A binder for this site on the DUF1828 domain-containing protein of Dolosigranulum pigrum faces a mixed surface. Acidic side chains lie among exposed aromatic and aliphatic ones, flanked by polar loops, so the problem is to cover the nonpolar patches without stranding the charged and polar groups beside them. The binder here is a 118-residue nanobody. All structures and binding outcomes below come from computation, not measurement.

Target sequence: MTDEIISIRKLENTSPHFTVYELLTDRLNHINDHIVIYKVVNNQGQSYLEDDGWTLNELKMYGIKISGSVSERIYELLADHHVYRGFEQDNLYTGICSEDEIGDEVTSLLDVISSIYKEFLE

Starting nanobody: QGQLVESGGGLVQPGGSLRLSCADAGDTFSTSSHAWYRQAPGKERELVARIRPNGGAAYADFVKGRFTISRDNAKSTLYLQMNSLKPEDTAMYYCARRDFSGDGPQYWGQGTRVTVSA

The two are predicted to dock like this:
């Protein structure tokens, strides 16, 4: 795991289809709380990363409507980092990757999360 | 599928308190994140509070300090403690669960009504 990860906690009682690891990172959000992301591993050992919808829902909780130019700007940031937005859950997630790729994917996801916080909440 | 049932709503005077409960019969309660939403008549549904699997919580600016989200993994039950209630808190309150399934659906309950009036 990269130098950006402070601790890893396996979530107990997971789905029979996935193993979920909670990753506490050294990146701070707009209120100096550590950014938390999740690694989701399927039964074939393939992984992806996501933020559990925390980032975009934080914007909404501050009263920011994610539509029009705000939505377009967010999609630009996501595309620059190869990160996707879940339509139903507003989670930010990466594509499927191997364990060798995890470090780069962690950096990409944290970079876009940090950019969103900086641009819209700071 | 993932059955969410809210309870604990009712009529309360301004300044009063209510505790909402959400029984979640889903298989993944302890590894999911949960949230409370609310919707007043004629308004869009809005997020009130969220809680991570690790217990970390976040609140909308309008409710910080008055509401507390929590859950009991042993009972598979989500809670919202609402204190210092105001008339503008009047709404239908919904619980929701997110699973770590990529771009899959969010699961919703049927809601419980909260009315705050003198």
């Amino acid at each position: 795991m990269t130098d950006e990860i402070i601790s890893i906690r396996k979530l107990e009682n997971t789905s029979p289809h996935f193993t979920v690891y909670e990753l506490l990172t050294d990146r701070l959000n707009h209120i100096n709380d550590h950014i938390v992301i999740y690694k989701v591993v399927n039964n074939q050992g393939q992984s992806y990363l996501e933020d559990d919808g925390w980032t975009l829902n934080e914007l909404k909780m501050y009263g920011i409507k994610i539509s029009g130019s705000v939505s377009e700007r967010i999609y630009e940031l996501l595309a620059d980092h190869h990160v996707y937005r879940g339509f139903e859950q507003d989670n930010l997630y990466t594509g499927i990757c191997s364990e060798d790729e995890i470090g780069d994917e962690v950096t990409s996801l944290l970079d876009v999360i940090s950019s969103i916080y900086k641009e819209f909440l700071e | 599928q993932g059955q969410l049932v809210e309870s604990g709503g009712g009529l309360v005077q301004p300044g009063g308190s209510l505790r909402l409960s959400c029984a979640d019969a889903g298989d993944t309660f302890s590894t999911s994140s949960h949230a409370w939403y609310r919707q007043a008549p004629g308004k869009e549904r809005e997020l009130v509070a969220r809680i991570r699997p690790n217990g970390g919580a976040a609140y909308a600016d309008f409710v910080k300090g008055r509401f507390t989200i929590s859950r009991d993994n042993a009972k598979s039950t989500l809670y919202l403690q609402m204190n210092s209630l105001k008339p503008e808190d009047t709404a239908m309150y919904y619980c929701a669960r997110r699973d770590f399934s990529g771009d899959g659906p969010q699961y919703w309950g049927q809601g419980t009504r909260v009315t705050v009036s003198a």

Residues are numbered sequentially along each chain, not by an antibody scheme. Each mutant is made from, and compared with, the parent, meaning the best design so far.

R52V changes a CDR2 arginine that rests against target V36 and W54. The mutant is predicted to impair binding. Valine keeps the contact with W54 but loses V36, and small shifts appear in CDR1 and CDR3. The short side chain probably cannot span this patch as the arginine does.

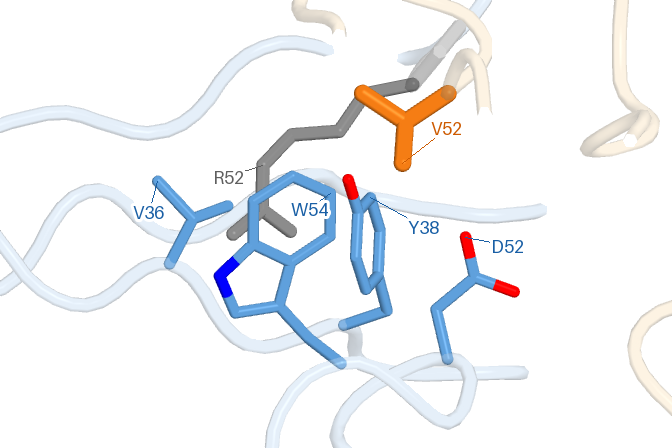
R52V, with the old side chain in gray, the new one in orange, and target V36, Y38, D52 and W54 in blue. In every panel, a dashed line is a polar contact in that particular model; the text goes by what most predictions agree on, which may be fewer bonds.

S33N+R50W+R52F+G102F alters all three binding loops. In the parent, binder S33 hydrogen-bonds to target D52, while binder R50 bonds to the backbone of target D52 and G53 and lies against W54 and N57. Binder R52 covers target V36 and W54, and the backbone of binder G102 bonds to target Y48 and N91. The combination is predicted to be severely damaging. No reliable binding pose emerges, so there are no new contacts to read. Bulky rings may crowd the site and displace polar interactions, but no single change can be blamed.

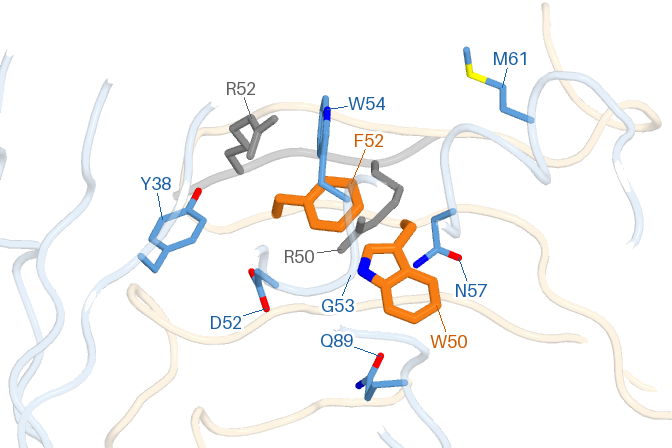
R50W and R52F, with target residues including D52, G53, W54 and N57.

In T31S+R52L+R98Y+G102E, binder positions 52 and 102 change together with CDR1 T31, which touches target L11, E12 and T14, and CDR3 R98. That arginine forms salt bridges with target E50 and D52, hydrogen-bonds to Q89 and touches N91. Binding is predicted to be greatly impaired, and the nanobody cannot be placed with confidence. Removing two arginines and adding a glutamate may be costly against an acidic surface, although this mutant alone cannot separate the effects.

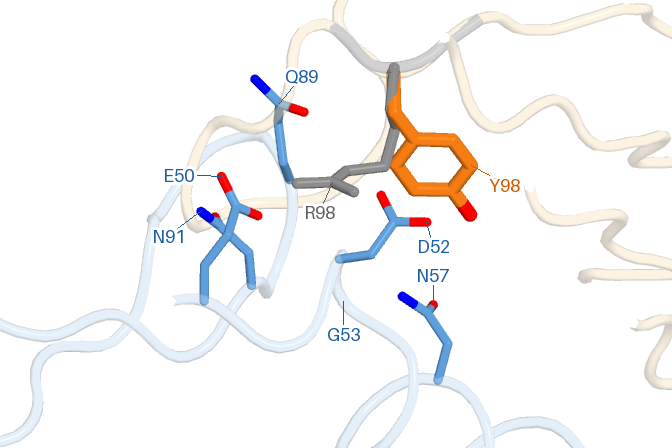
R98Y, with the mutant laid onto the parent's pose near target E50, D52, Q89 and N91.

R52Y puts an aromatic ring in place of the arginine lying on target V36 and W54. This is predicted to be damaging. The tyrosine touches target D52 and W54 but not V36, and binder R50 and A58 both lose contact with W54, although R50 gains a salt bridge to D52. The rigid ring seems to disturb how its neighbors fit around the tryptophan.

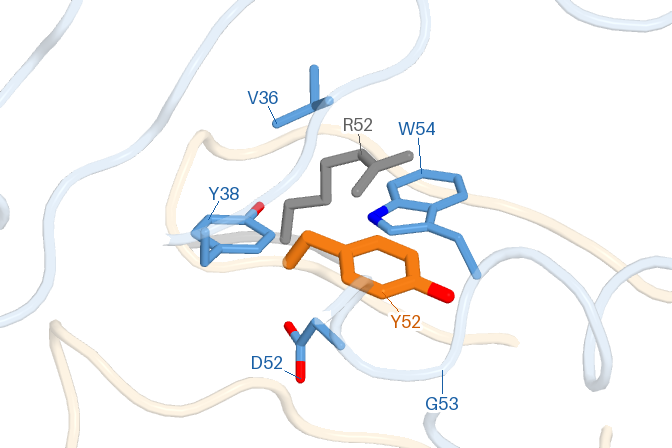
R52Y among target V36, Y38, D52, G53 and W54.

R52I offers the same target pair, V36 and W54, a branched hydrocarbon. The change is predicted to impair binding severely. Like valine, isoleucine retains W54 and misses V36, which suggests that reach matters more here than hydrophobicity. The contacts do not explain why it fares worse than valine.

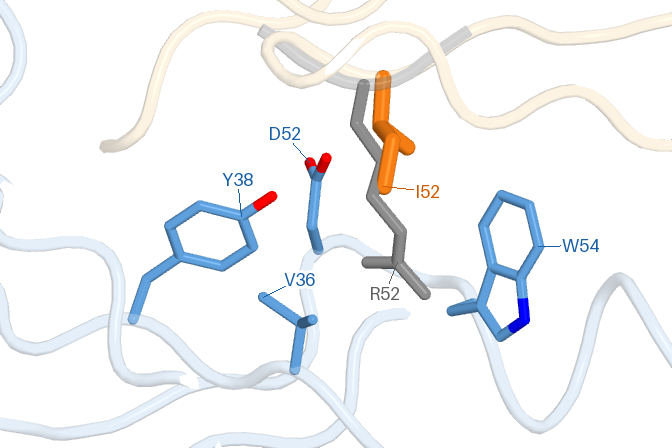
R52I beside target V36, Y38, D52 and W54.

S30T+R52Q+D103I+G104M again replaces binder R52, along with S30, which only grazes target E12 and N13. In CDR3, D103 touches target G86 and Y93 and bonds to the F87 backbone, while the backbone of binder G104 bonds to target Q89. The set is predicted to be highly damaging. Binder T30 stays marginal and M104 keeps the backbone bond, but Q52 holds only target W54 and I103 finds no lasting partner. The losses at positions 52 and 103 are both plausible causes.

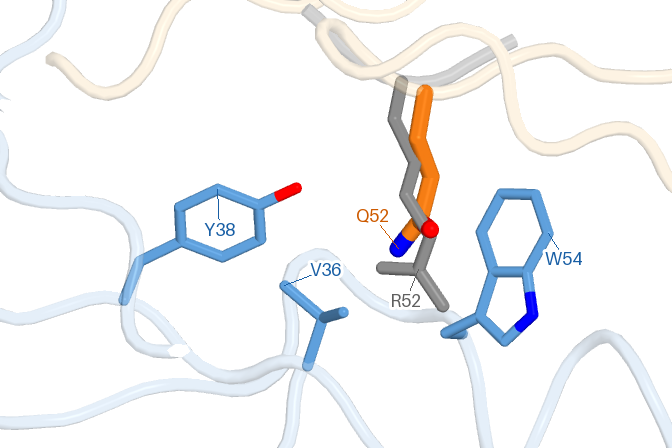
R52Q with target V36, Y38 and W54.

G102L adds a side chain to the CDR3 glycine whose backbone bonds to target Y48 and N91. It is predicted to be tolerated, with no clear gain, so the starting design remains the parent. Leucine settles against target Y48 and Y93 and keeps the bond to Y48, but the bond to N91 disappears. The new packing may simply offset that loss.

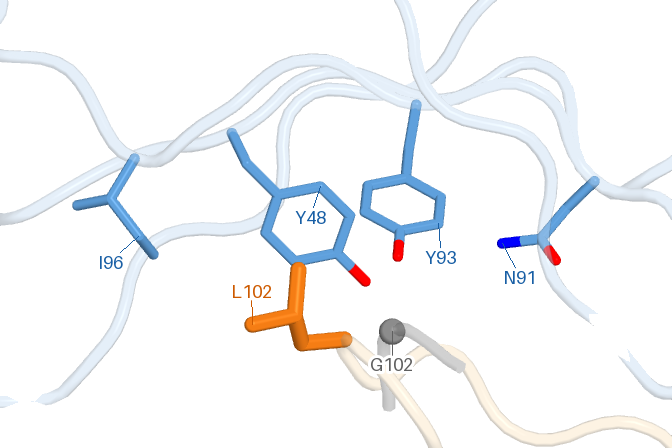
G102L with target Y48, N91, Y93 and I96.

D27L+R50S+R98Y+D103T changes CDR1 D27, which scarcely reaches target N13, and three more involved binder residues. R50 bonds to the target backbone at D52 and G53, R98 pairs with target E50 and D52, and D103 bonds to the target backbone at F87. Predicted binding is strongly impaired, with no dependable pose. Losing both arginines near target D52 may leave that region poorly matched, though the other changes could contribute.

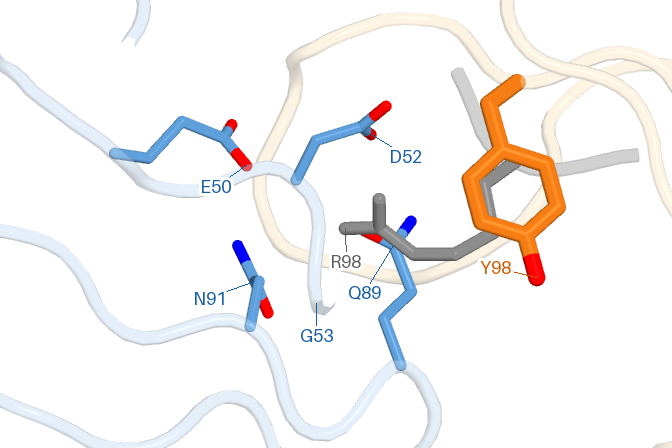
R98Y with target E50, D52, G53, Q89 and N91.

T31S, on its own, removes a methyl group from the CDR1 residue touching target L11, E12 and T14. This is predicted to improve binding, and the mutant becomes the parent. Serine still contacts L11 and T14 and now hydrogen-bonds to the backbone of target N13. Elsewhere, binder S30 gains a bond to N13, binder R50 a salt bridge to target D52, and binder F100 a contact with target L11. The smaller residue probably lets CDR1 seat more closely against the target loop.

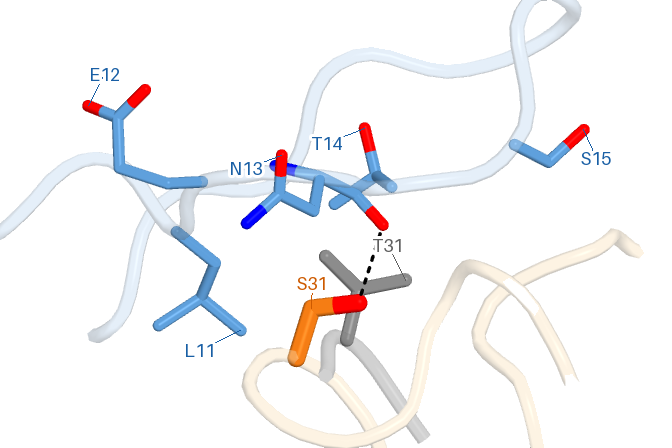
T31S against target L11, E12, N13, T14 and S15.

Y59N replaces a CDR2 tyrosine that only brushes target M61. The predicted effect is neutral, and the change is not kept. Asparagine makes equally little contact, suggesting that this side chain contributes little to the interface.

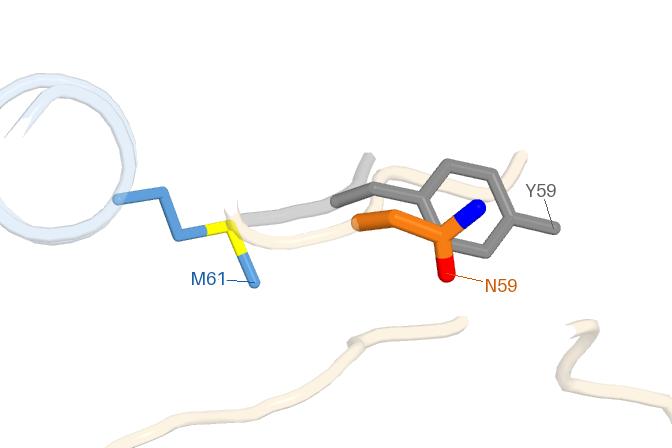
Y59N near target M61.

R50K+P53G+R98K+G104T swaps in lysine for binder R50, which bonds to target D52 and G53, and for binder R98, which pairs with target E50 and D52. It also changes binder P53, resting on target L11, and binder G104, backbone-bonded to target Q89. Together these are predicted to be very damaging. Binder K50 shifts to target E58 and the W54 backbone, while K98 touches target D52 without the salt bridges. The new glycine at 53 loses L11, and binder T104 adds a bond to Q89. Since net charge is unchanged, the cost probably lies in hydrogen-bond geometry, loop flexibility or both.

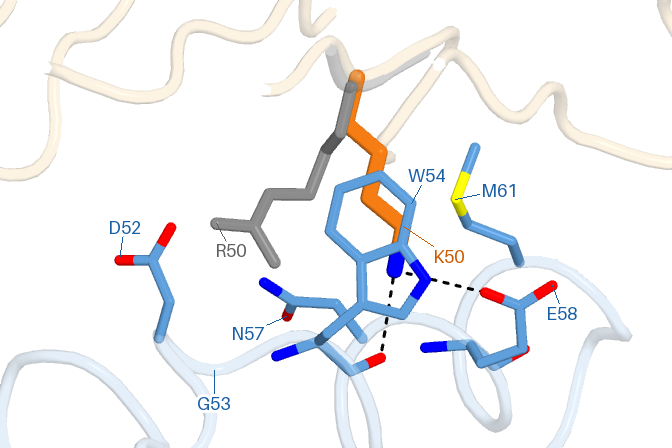
R50K with target D52, G53, W54, N57, E58 and M61.

S31N+N54D+G56W+G102M changes the serine bonded to the target N13 backbone and CDR2 N54, which touches target E22. The two binder glycines make only glancing contact in this parent, G56 with target W54 and G102 with target F18 and Y48. The mutant is predicted to be tolerated but no better, and the parent stays. Binder W56 lies on target W54, and M102 fits against target Y48, Y93, G95 and I96. However, binder D54 puts a negative charge near target E22, and CDR1 gives up its bonds to target N13 as N31 bonds to the target E12 backbone. Gains and losses may roughly cancel.

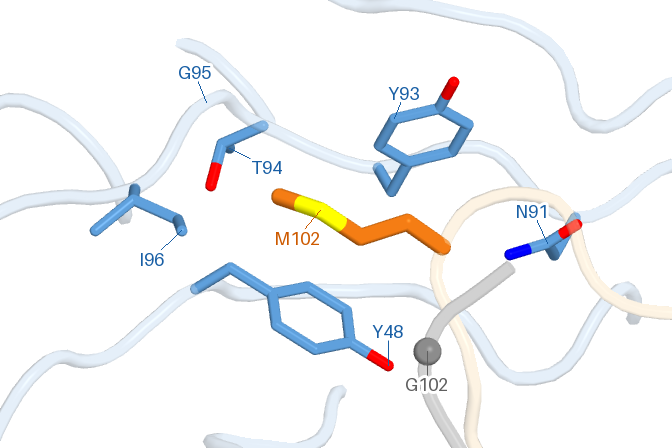
G102M, with the parent laid onto the mutant's pose near target Y48, N91, Y93, G95 and I96.

R98Y alone removes the arginine that pairs with target E50 and D52 and hydrogen-bonds to Q89. The change is predicted to be advantageous and joins T31S in the parent. Tyrosine leans on target Q89, and those salt bridges are gone. Nearby, the backbones of binder D99 and S101 gain bonds to target Q89 and Y48 respectively, while binder A58 gains contact with target M61. A better seating of CDR3 may outweigh the lost ion pairs. The earlier T31S+R52L+R98Y+G102E differs from this new parent only by R52L+G102E, so one or both of those changes account for its poor prediction.

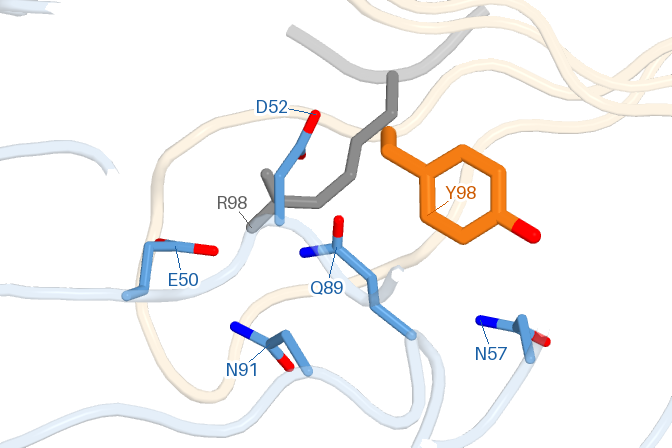
R98Y beside target E50, D52, N57, Q89 and N91.

D99E+S101G+P105K+Q106I lies wholly in CDR3. Binder D99 bonds through its backbone to target Q89, and binder S101 bonds to target Y48 and Q89. Binder P105 skims target E88 and Q89, while Q106 rests on E88 and makes a backbone bond to it. Binding is predicted to improve, and all four changes are carried forward. Binder E99, G101 and I106 keep their backbone bonds, K105 adds one to Q89, and I106 touches both E88 and Q89. Binder R52 gains a bond to target Y38 and binder S30 one to the target E12 backbone, whereas binder G102 and D103 lose bonds. The loop may now fit better around target E88 and Q89, but the credit cannot be divided among the changes.

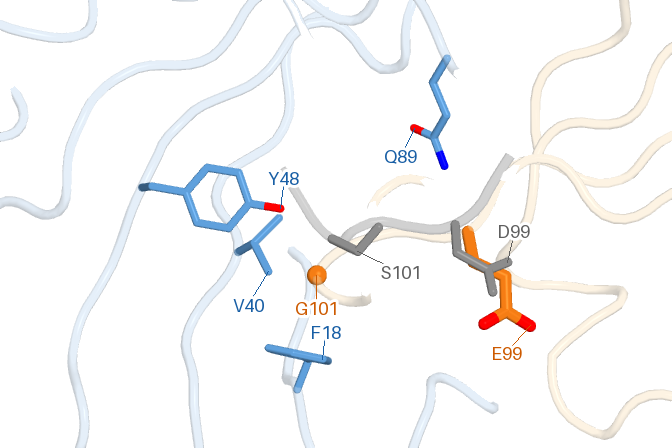
S101G and D99E with target F18, V40, Y48 and Q89.

G56N gives a polar side chain to a CDR2 glycine at the fringe of target W54. Predicted binding is essentially unchanged, and the parent is retained. The asparagine hardly reaches the target, which probably explains the small effect. The bond from binder R52 to target Y38 is lost without evident cost.

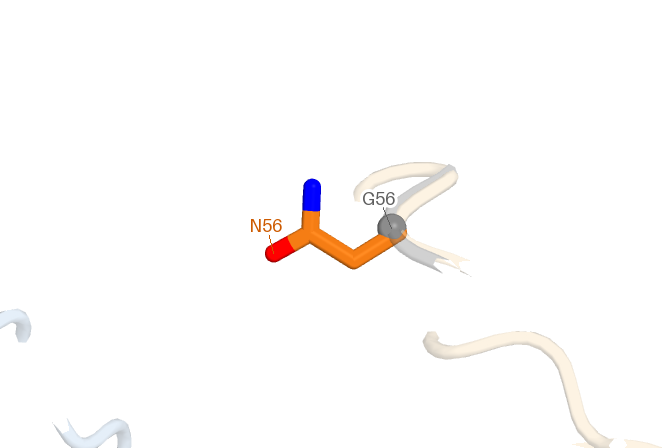
G56N, with no target residue close enough to be drawn.

I51V shortens a CDR2 residue that has only faint contact with target W54. It is predicted to be tolerated without benefit and is not adopted. Valine is just as peripheral, and a new bond from binder N54 to target E22 appears to add little.

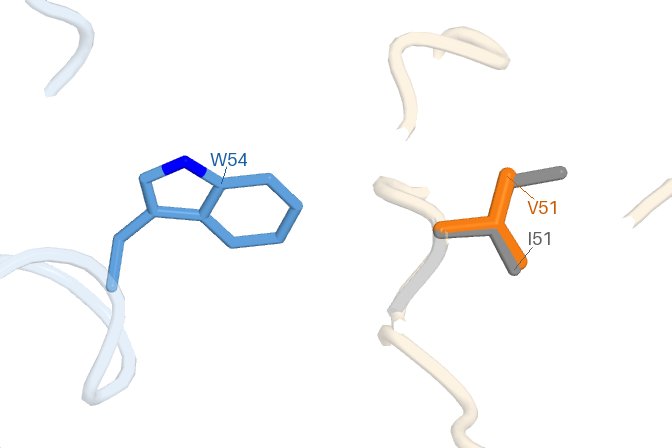
I51V near target W54.

The best design overall is T31S+R98Y+D99E+S101G+P105K+Q106I. It is predicted to bind far better than the starting nanobody, and its interface is modelled with confidence.

Final sequence: QGQLVESGGGLVQPGGSLRLSCADAGDTFSSSSHAWYRQAPGKERELVARIRPNGGAAYADFVKGRFTISRDNAKSTLYLQMNSLKPEDTAMYYCARYEFGGDGKIYWGQGTRVTVSA

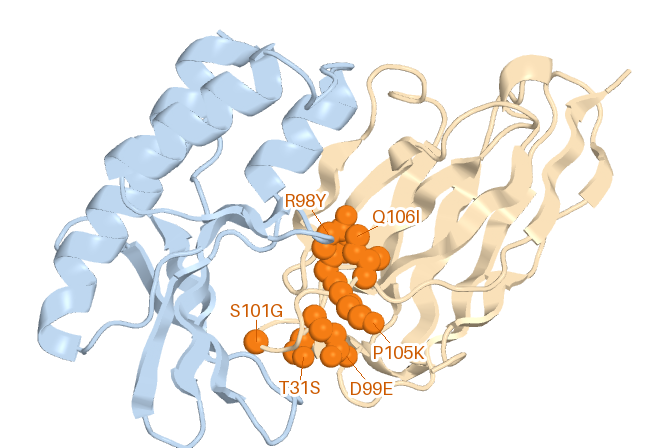
The final complex, with the target in pale blue, the binder in pale orange, and side chains that differ from the start as orange spheres.

Against this target, the predictions favor arginine at binder positions 50 and 52. R50 bonds to target D52 and the adjacent backbone, and R52 reaches across target V36 and W54. The evidence is firmest at 52, where valine, isoleucine and tyrosine are each predicted to impair binding; R50 is replaced only alongside other changes. In CDR1, a small serine is preferred at position 31, next to the target loop around N13.

In CDR3, the predictions favor tyrosine over arginine at 98, at least with S31 present, and a loop whose backbone can bond to target Y48, E88 and Q89. Binder F100 covers target L11, V20, Y38 and V40, and framework L47 and D61 meet the target helix around M61, though these binder positions are untested. Changes at binder 51, 56 and 59, or added hydrophobic bulk at 102, bring no predicted gain. The things to avoid are replacing R52, altering several polar anchors at once and, more tentatively, placing an acidic side chain beside target E22.